The target is an arsenate reductase from Actinomycetota, possibly just one domain of it: MTTNDEVTGPSWVPEACTLPTAQRPLRLAEFDDLFATMLVGQQRATPTRLRWQLAPAAEATARDLIGRESMCCSFFTFTLAPAGGNGVELEVQVPAGHIDVLDALAARAAAGMAA

The starting design is a 64-residue minibinder: NNPTREEVEEQVRVLRKRIRFFIRLYIMYKAAGDSGEIREVLRFLAEKIRELIREYRYYKRMLQ

Here is the predicted structure of the unmutated complex.
């Protein structure tokens, strides 16, 4: 009847992640919250590196989120650092084999900023 | 360190946006159906909203 589809948009949760299926919408919501409410800008530094400029208020939320994400999706490398001024920069790096994952994540971040 | 008034005001502004975001999401999932997965998502969203409201009240008191 109806094809099961990619209802949540571009998927960035590959099989290598150990996050249980029931929890995946929750993790997507946490990133969407970050993007819709705290993301100021993003730049693709290289095909495997994506940088997000976050509002100062985001630091604790971002640190908690990436800590938990690193535990279940070990192919991500997250670096959180002070940005010029009061902001925070979050860099996400993936191996070349997971560039599709980073592409999907970047698209989701762009959608969040447009919201 | 004590946050500046500007930092507190930013926290309050951001927390209002985040609370609205999660409430909208809660409403969307509630309308989507009644499966075990959806119920688990709703439980998480409700707890997140409560946490954010507590944080919002905390920062709002700093502005009083």
């Amino acid at each position: 009847m109806t094809t099961n589809d990619e209802v949540t948009g571009p998927s960035w949760v590959p099989e290598a992640c150990t996050l249980p299926t029931a929890q995946r919408p929750l993790r997507l919501a946490e990133f969407d919250d970050l993007f819709a409410t705290m993301l100021v800008g993003q730049q693709r530094a290289t095909p495997t590196r994506l940088r997000w400029q976050l509002a100062p208020a985001a630091e604790a939320t971002a640190r908690d989120l990436i800590g938990r994400e690193s535990m279940c999706c070990s192919f991500f490398t997250f670096t959180l650092a002070p940005a010029g001024g009061n902001g925070v920069e979050l860099e996400v790096q993936v191996p070349a084999g997971h560039i599709d994952v980073l592409d999907a994540l970047a698209a989701r971040a762009a959608a969040g900023m447009a919201a | 360190n004590n946050p500046t008034r500007e930092e507190v005001e930013e926290q309050v502004r951001v927390l209002r946006k985040r609370i609205r975001f999660f409430i909208r999401l809660y409403i969307m999932y509630k309308a989507a159906g009644d499966s075990g997965e959806i119920r688990e998502v709703l439980r998480f969203l409700a707890e997140k909203i409560r946490e954010l409201i507590r944080e919002y009240r905390y920062y709002k008191r700093m502005l009083q």

The site is a largely helical surface of the target. Acidic Glu30, Asp32 and Asp33 lie among nonpolar Pro25, Leu26, Ala29, Ala36, Met38 and Ala57, with Thr37 and Thr61 offering hydroxyl groups. The binder lays its first helix across this surface, from Glu10 to Leu25, while its second helix contributes Val41 and Phe44. All structures and changes in binding described here come from computation, not from measurement. Each variant is built on the running best, initially the starting design, and compared with it.

The first variant changes binder Gln11 to Phe and Arg18 to Asn. Gln11 rests on target Ala57, while Arg18 lies against Thr37 and Met38, forms a salt bridge with Asp33 and hydrogen-bonds to Thr61. The pair is predicted to weaken binding greatly, and no reliable bound arrangement emerges. Asn has neither the reach nor the charge of Arg, a plausible cause, although the two mutations cannot be separated here.

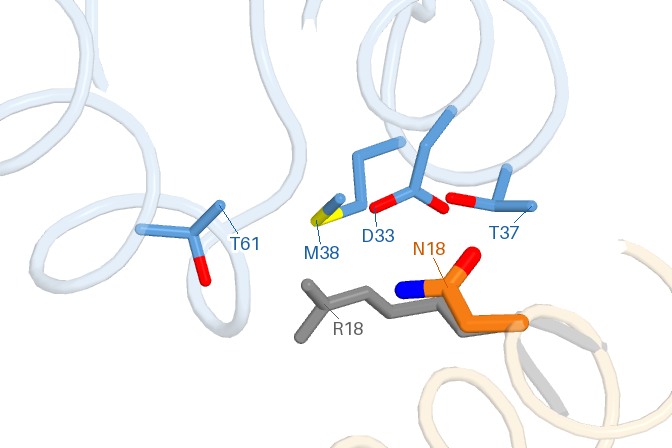
Arg18 to Asn, overlaid on the earlier pose, with the old side chain gray, the new one orange, and target Asp33, Thr37, Met38 and Thr61 blue. The close-ups each come from a single predicted structure, whose polar contacts are dashed; a bond that most other predictions lack is treated as absent in the text.

On the binder's second helix, Phe44 to His replaces a ring that touches target Leu26 and Glu30. The modelled interaction gets stronger, and this variant becomes the running best. His44 keeps only the Leu26 contact, and binder Leu45 now meets Leu26 too. A smaller side chain may let the helix settle more closely there.

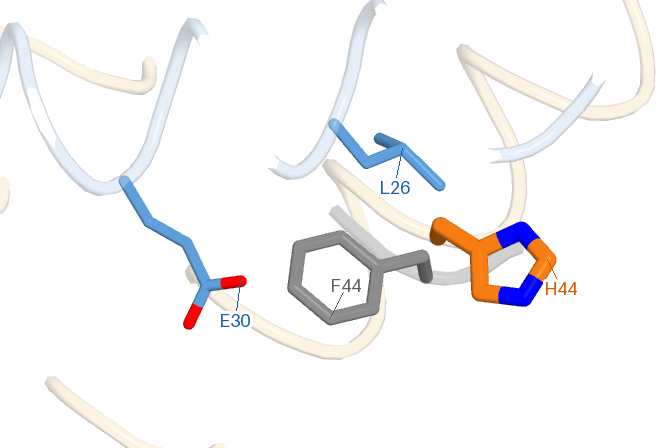
Phe44 to His, beside target Leu26 and Glu30.

Glu10 to Asn alters a first-helix residue that, in the running best, contacts target Pro56 and Ala57 and hydrogen-bonds to the Ala57 backbone. The mutation is predicted to be strongly deleterious. The binder can no longer be placed with confidence, perhaps because the shorter Asn cannot reach that backbone.

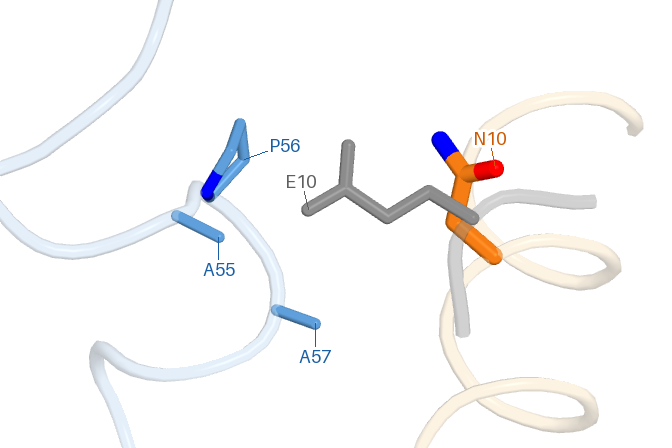
Glu10 to Asn, near target Ala55, Pro56 and Ala57.

Another variant pairs Glu10 to Asn with Tyr29 to Trp, at the opposite end of the helix, where Tyr29 grazes target Pro25. Together they are predicted to destabilize the complex severely. Trp29 sits against Pro25 and binder Phe21 gains target Ala29, but Asn10 makes no lasting contact. The added packing apparently cannot offset the change at position 10.

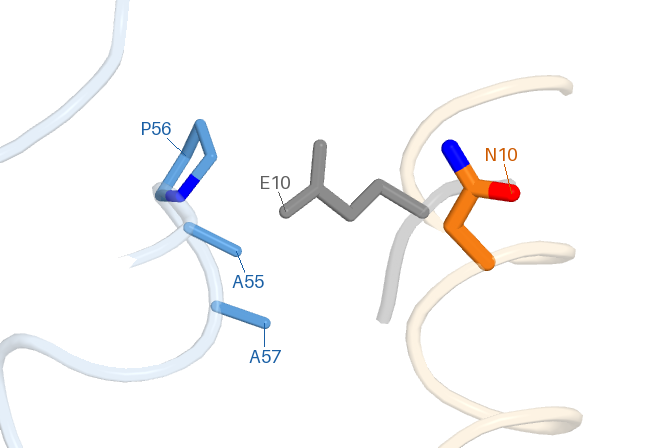
Glu10 to Asn in the double variant, with target Ala55, Pro56 and Ala57.

Gln11 to Tyr and Arg18 to Pro revisit the contact with target Ala57 and the network around Asp33 and Thr61. Predicted binding is far weaker, with no dependable placement of the binder. Proline cannot form the salt bridge and lacks the backbone NH that a helix needs, making it the likelier culprit, though Tyr11 may contribute.

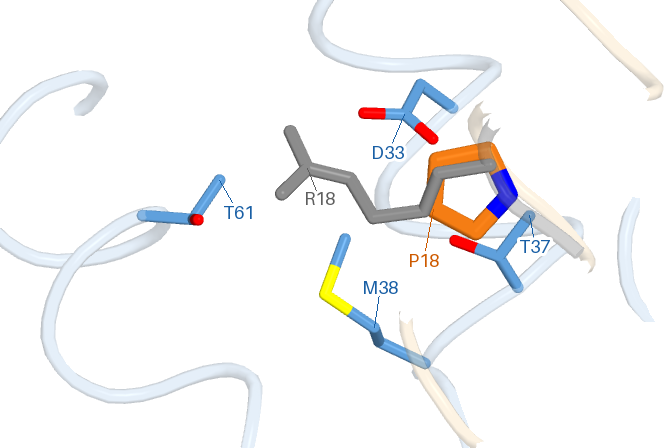
Arg18 to Pro, overlaid on the earlier pose, with target Asp33, Thr37, Met38 and Thr61.

Ile27 to Arg puts a charge at a first-helix position that makes no persistent contact with the target. The change is predicted to be neutral and is not carried forward. Arg27 also stays clear of the target, which probably explains the tolerance.

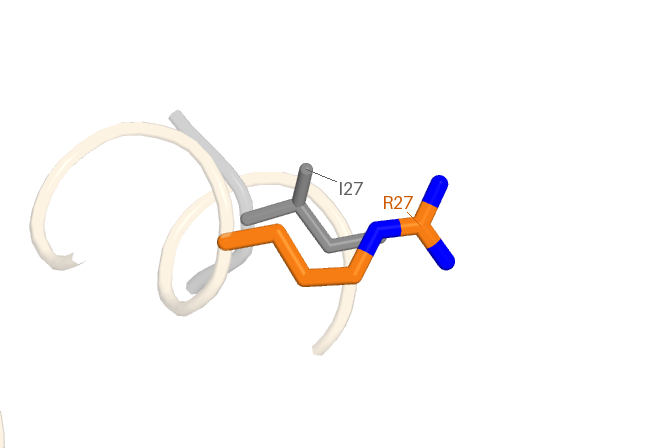
Ile27 to Arg, with no target residue close enough to be drawn.

Phe21 to Lys comes with Ala31 to Val, both in the first helix. Phe21 covers target Asp32, Asp33 and Ala36, whereas Ala31 has no regular partner. The modelled interaction gets much weaker, and the binder's position becomes uncertain. Lysine might look attractive beside aspartates, but a flat ring may fit this surface better than a flexible charged chain. The share due to Val31 is unknown.

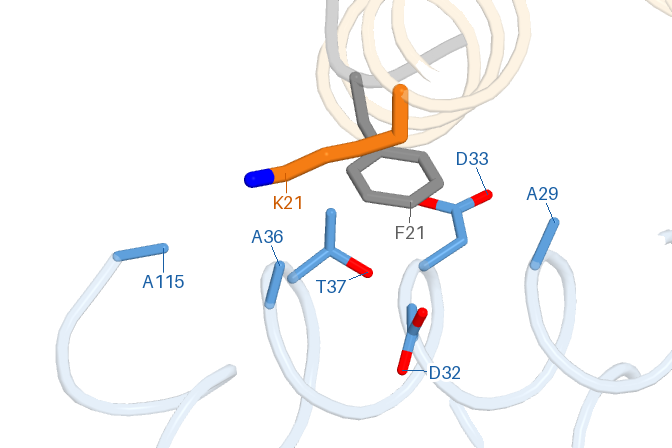
Phe21 to Lys, with target residues including Asp32, Asp33 and Ala36.

Next door, Phe22 to Met exchanges a ring that leans on target Asp33 for a flexible nonpolar chain. This is predicted to weaken binding sharply. Met22 still touches Asp33, but binder Glu10 loses its Pro56 contact and its hydrogen bond to Ala57, and binder Leu45 leaves Leu26. Such distant losses suggest that the ring helps set how the whole binder sits.

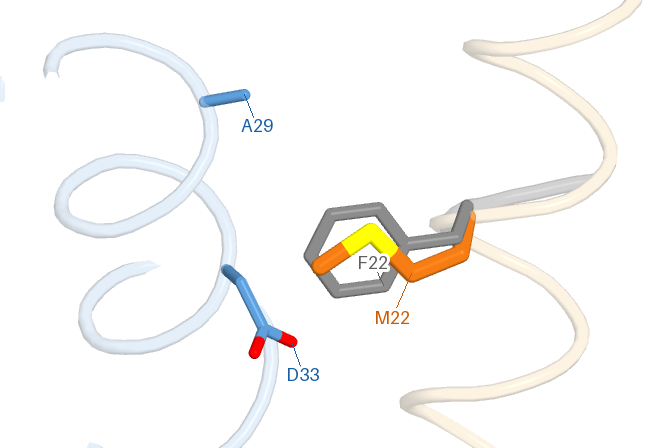
Phe22 to Met, beside target Ala29 and Asp33.

Arg18 to Phe changes only the residue that links target Asp33 and Thr61. A large destabilization is predicted, and the complex has no well-defined geometry. Phe offers bulk but neither a charge nor a side-chain hydrogen bond. Read alongside the Asn and Pro variants, this suggests that the site needs arginine's long reach and charged tip.

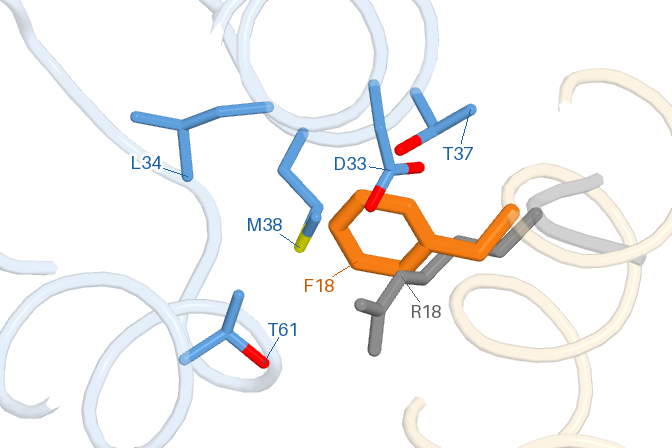
Arg18 to Phe, overlaid on the earlier pose, with target Asp33, Leu34, Thr37, Met38 and Thr61.

One helical turn earlier, Val14 to His replaces a compact side chain nestled against target Met38 and Ala57. The prediction is strongly deleterious, with no trustworthy bound structure. A larger, polar ring probably fits poorly in this nonpolar spot.

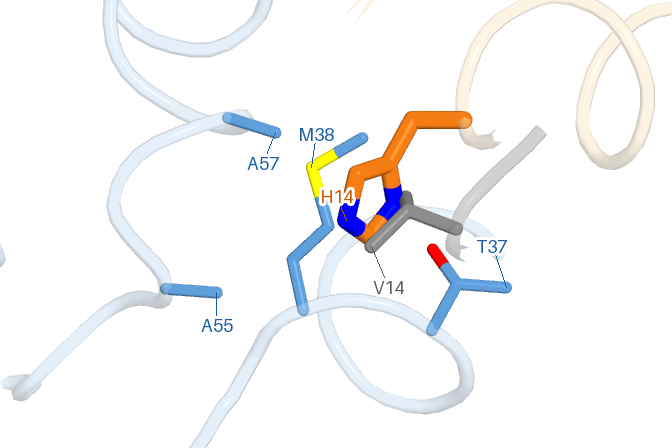
Val14 to His, near target Thr37, Met38, Ala55 and Ala57.

Ala32 to Phe enlarges a residue at the end of the binder's first helix that has no consistent target contact. The modelled interaction gets far weaker, and the binder finds no convincing position. The contacts do not explain this result.

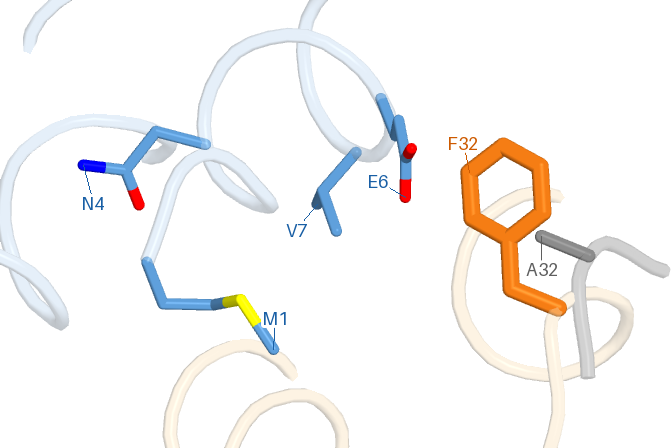
Ala32 to Phe, with target Met1, Asn4, Glu6 and Val7.

Phe21 to Gln and Gly33 to Lys change the ring over target Asp32, Asp33 and Ala36, and a binder loop residue with no stable contact. The combination is predicted to destabilize the complex greatly, leaving its arrangement unresolved. Lost ring packing could be responsible, as could the loss of glycine's backbone freedom in the loop.

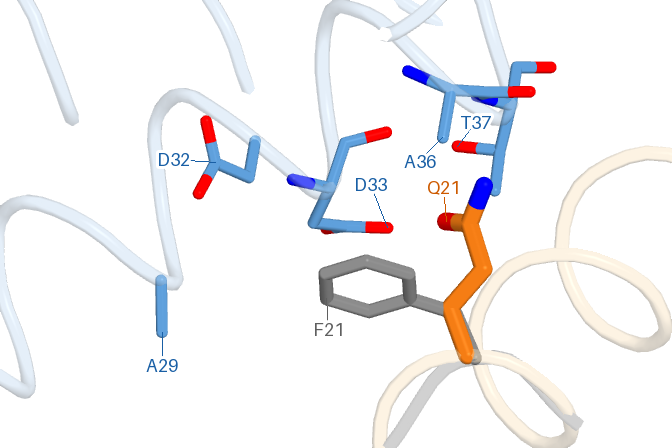
Phe21 to Gln, overlaid on the earlier pose, with target Ala29, Asp32, Asp33, Ala36 and Thr37.

Phe21 to Tyr adds just a hydroxyl to that same ring. Binding is predicted to weaken by a wide margin. The binder shifts: Tyr21 touches target Ala29 and Asp33 but leaves Asp32 and Ala36, binder Phe22 gains Leu26, Ala29 and Glu30, and binder Glu10 lets go of Pro56 and Ala57. The hydroxyl may be hard to accommodate in the original position. New contacts need not mean a better fit.

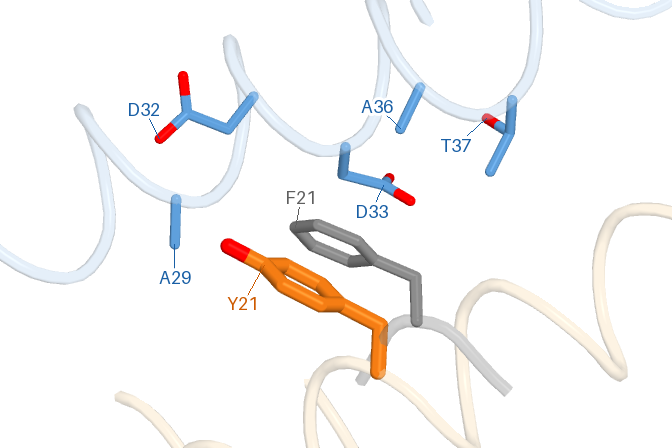
Phe21 to Tyr, among target Ala29, Asp32, Asp33, Ala36 and Thr37.

Phe21 to Asn and Phe22 to His replace both rings that flank target Asp33. This pair is predicted to be highly deleterious, and no clear binding mode remains. Neither mutation is isolated, but the result agrees with the other signs that both positions prefer phenylalanine.

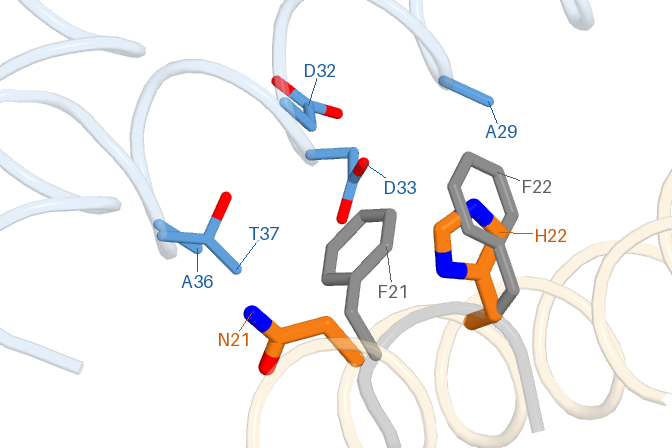
Phe21 to Asn and Phe22 to His, with target Ala29, Asp32, Asp33, Ala36 and Thr37.

Pro3 to Met is combined with His44 to Leu. Pro3 lies in the binder's opening loop without a steady partner, and His44 touches target Leu26. The pair is predicted to stabilize the complex, so both mutations enter the running best. Met3 stays off the target, while Leu44 contacts Gln23 instead of Leu26. Binder Arg18 adds packing against Thr61 and Phe22 against Ala29 and Glu30, while Glu10 loses its contacts, which therefore seem dispensable in this arrangement. Leu44 is the more obvious cause because it is at the interface, but no variant tests it alone.

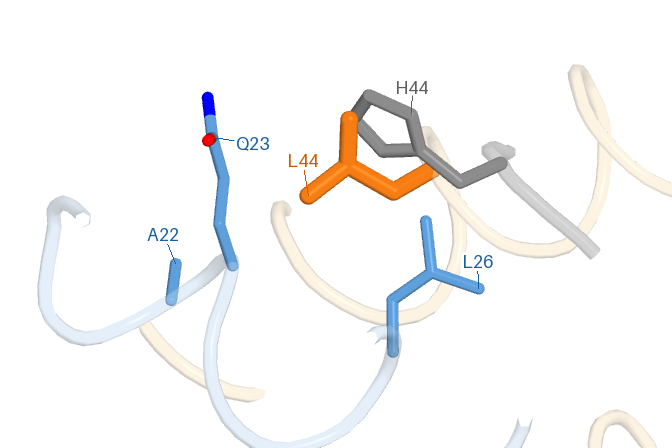
His44 to Leu, near target Ala22, Gln23 and Leu26.

Leu25 to Val shortens a first-helix side chain that only brushes target Ala29. The mutation is predicted to be beneficial and is kept. Val25 meets Ala29 just as lightly, and binder Lys48 loses its packing against Glu30, so the contacts offer no clear reason for the gain.

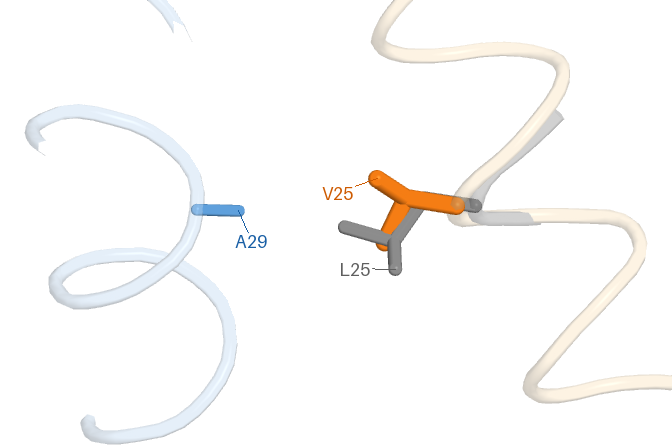
Leu25 to Val, beside target Ala29.

The overall best design carries Pro3 to Met, Leu25 to Val and Phe44 to Leu, and is predicted to bind far more strongly than the start, with a confidently modelled interface: NNMTREEVEEQVRVLRKRIRFFIRVYIMYKAAGDSGEIREVLRLLAEKIRELIREYRYYKRMLQ

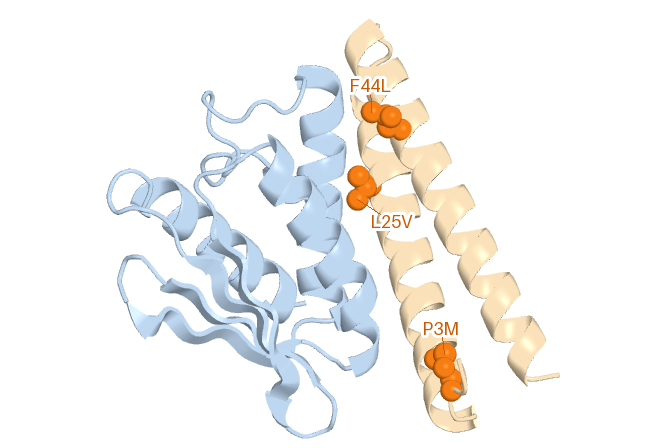
The whole final complex, with the target pale blue, the binder pale orange and the side chains that differ from the start as orange spheres.

For this target, the predictions favor a first helix that presents Val14, Arg18, Phe21 and Phe22. Position 14 suits a compact nonpolar side chain against target Met38 and Ala57. Position 18 suits a long, positive one that pairs with Asp33 and hydrogen-bonds to Thr61. Positions 21 and 22 suit plain aromatic rings over the target stretch from Ala29 to Ala36, acidic though it is.

Around this core, binder Gln11 contacts target Ala57, Lys17 contacts Thr37, and Tyr29 and Val41 meet Pro25. Binder Lys48 forms a salt bridge with Glu30, although it also lies near the like charge of target Arg68. The predictions prefer Val to Leu at position 25 and lean toward something smaller than Phe at 44. They disfavor every tested replacement in the core, even Tyr at 21 or Met at 22, as well as Asn at 10 and a bulky ring at 32.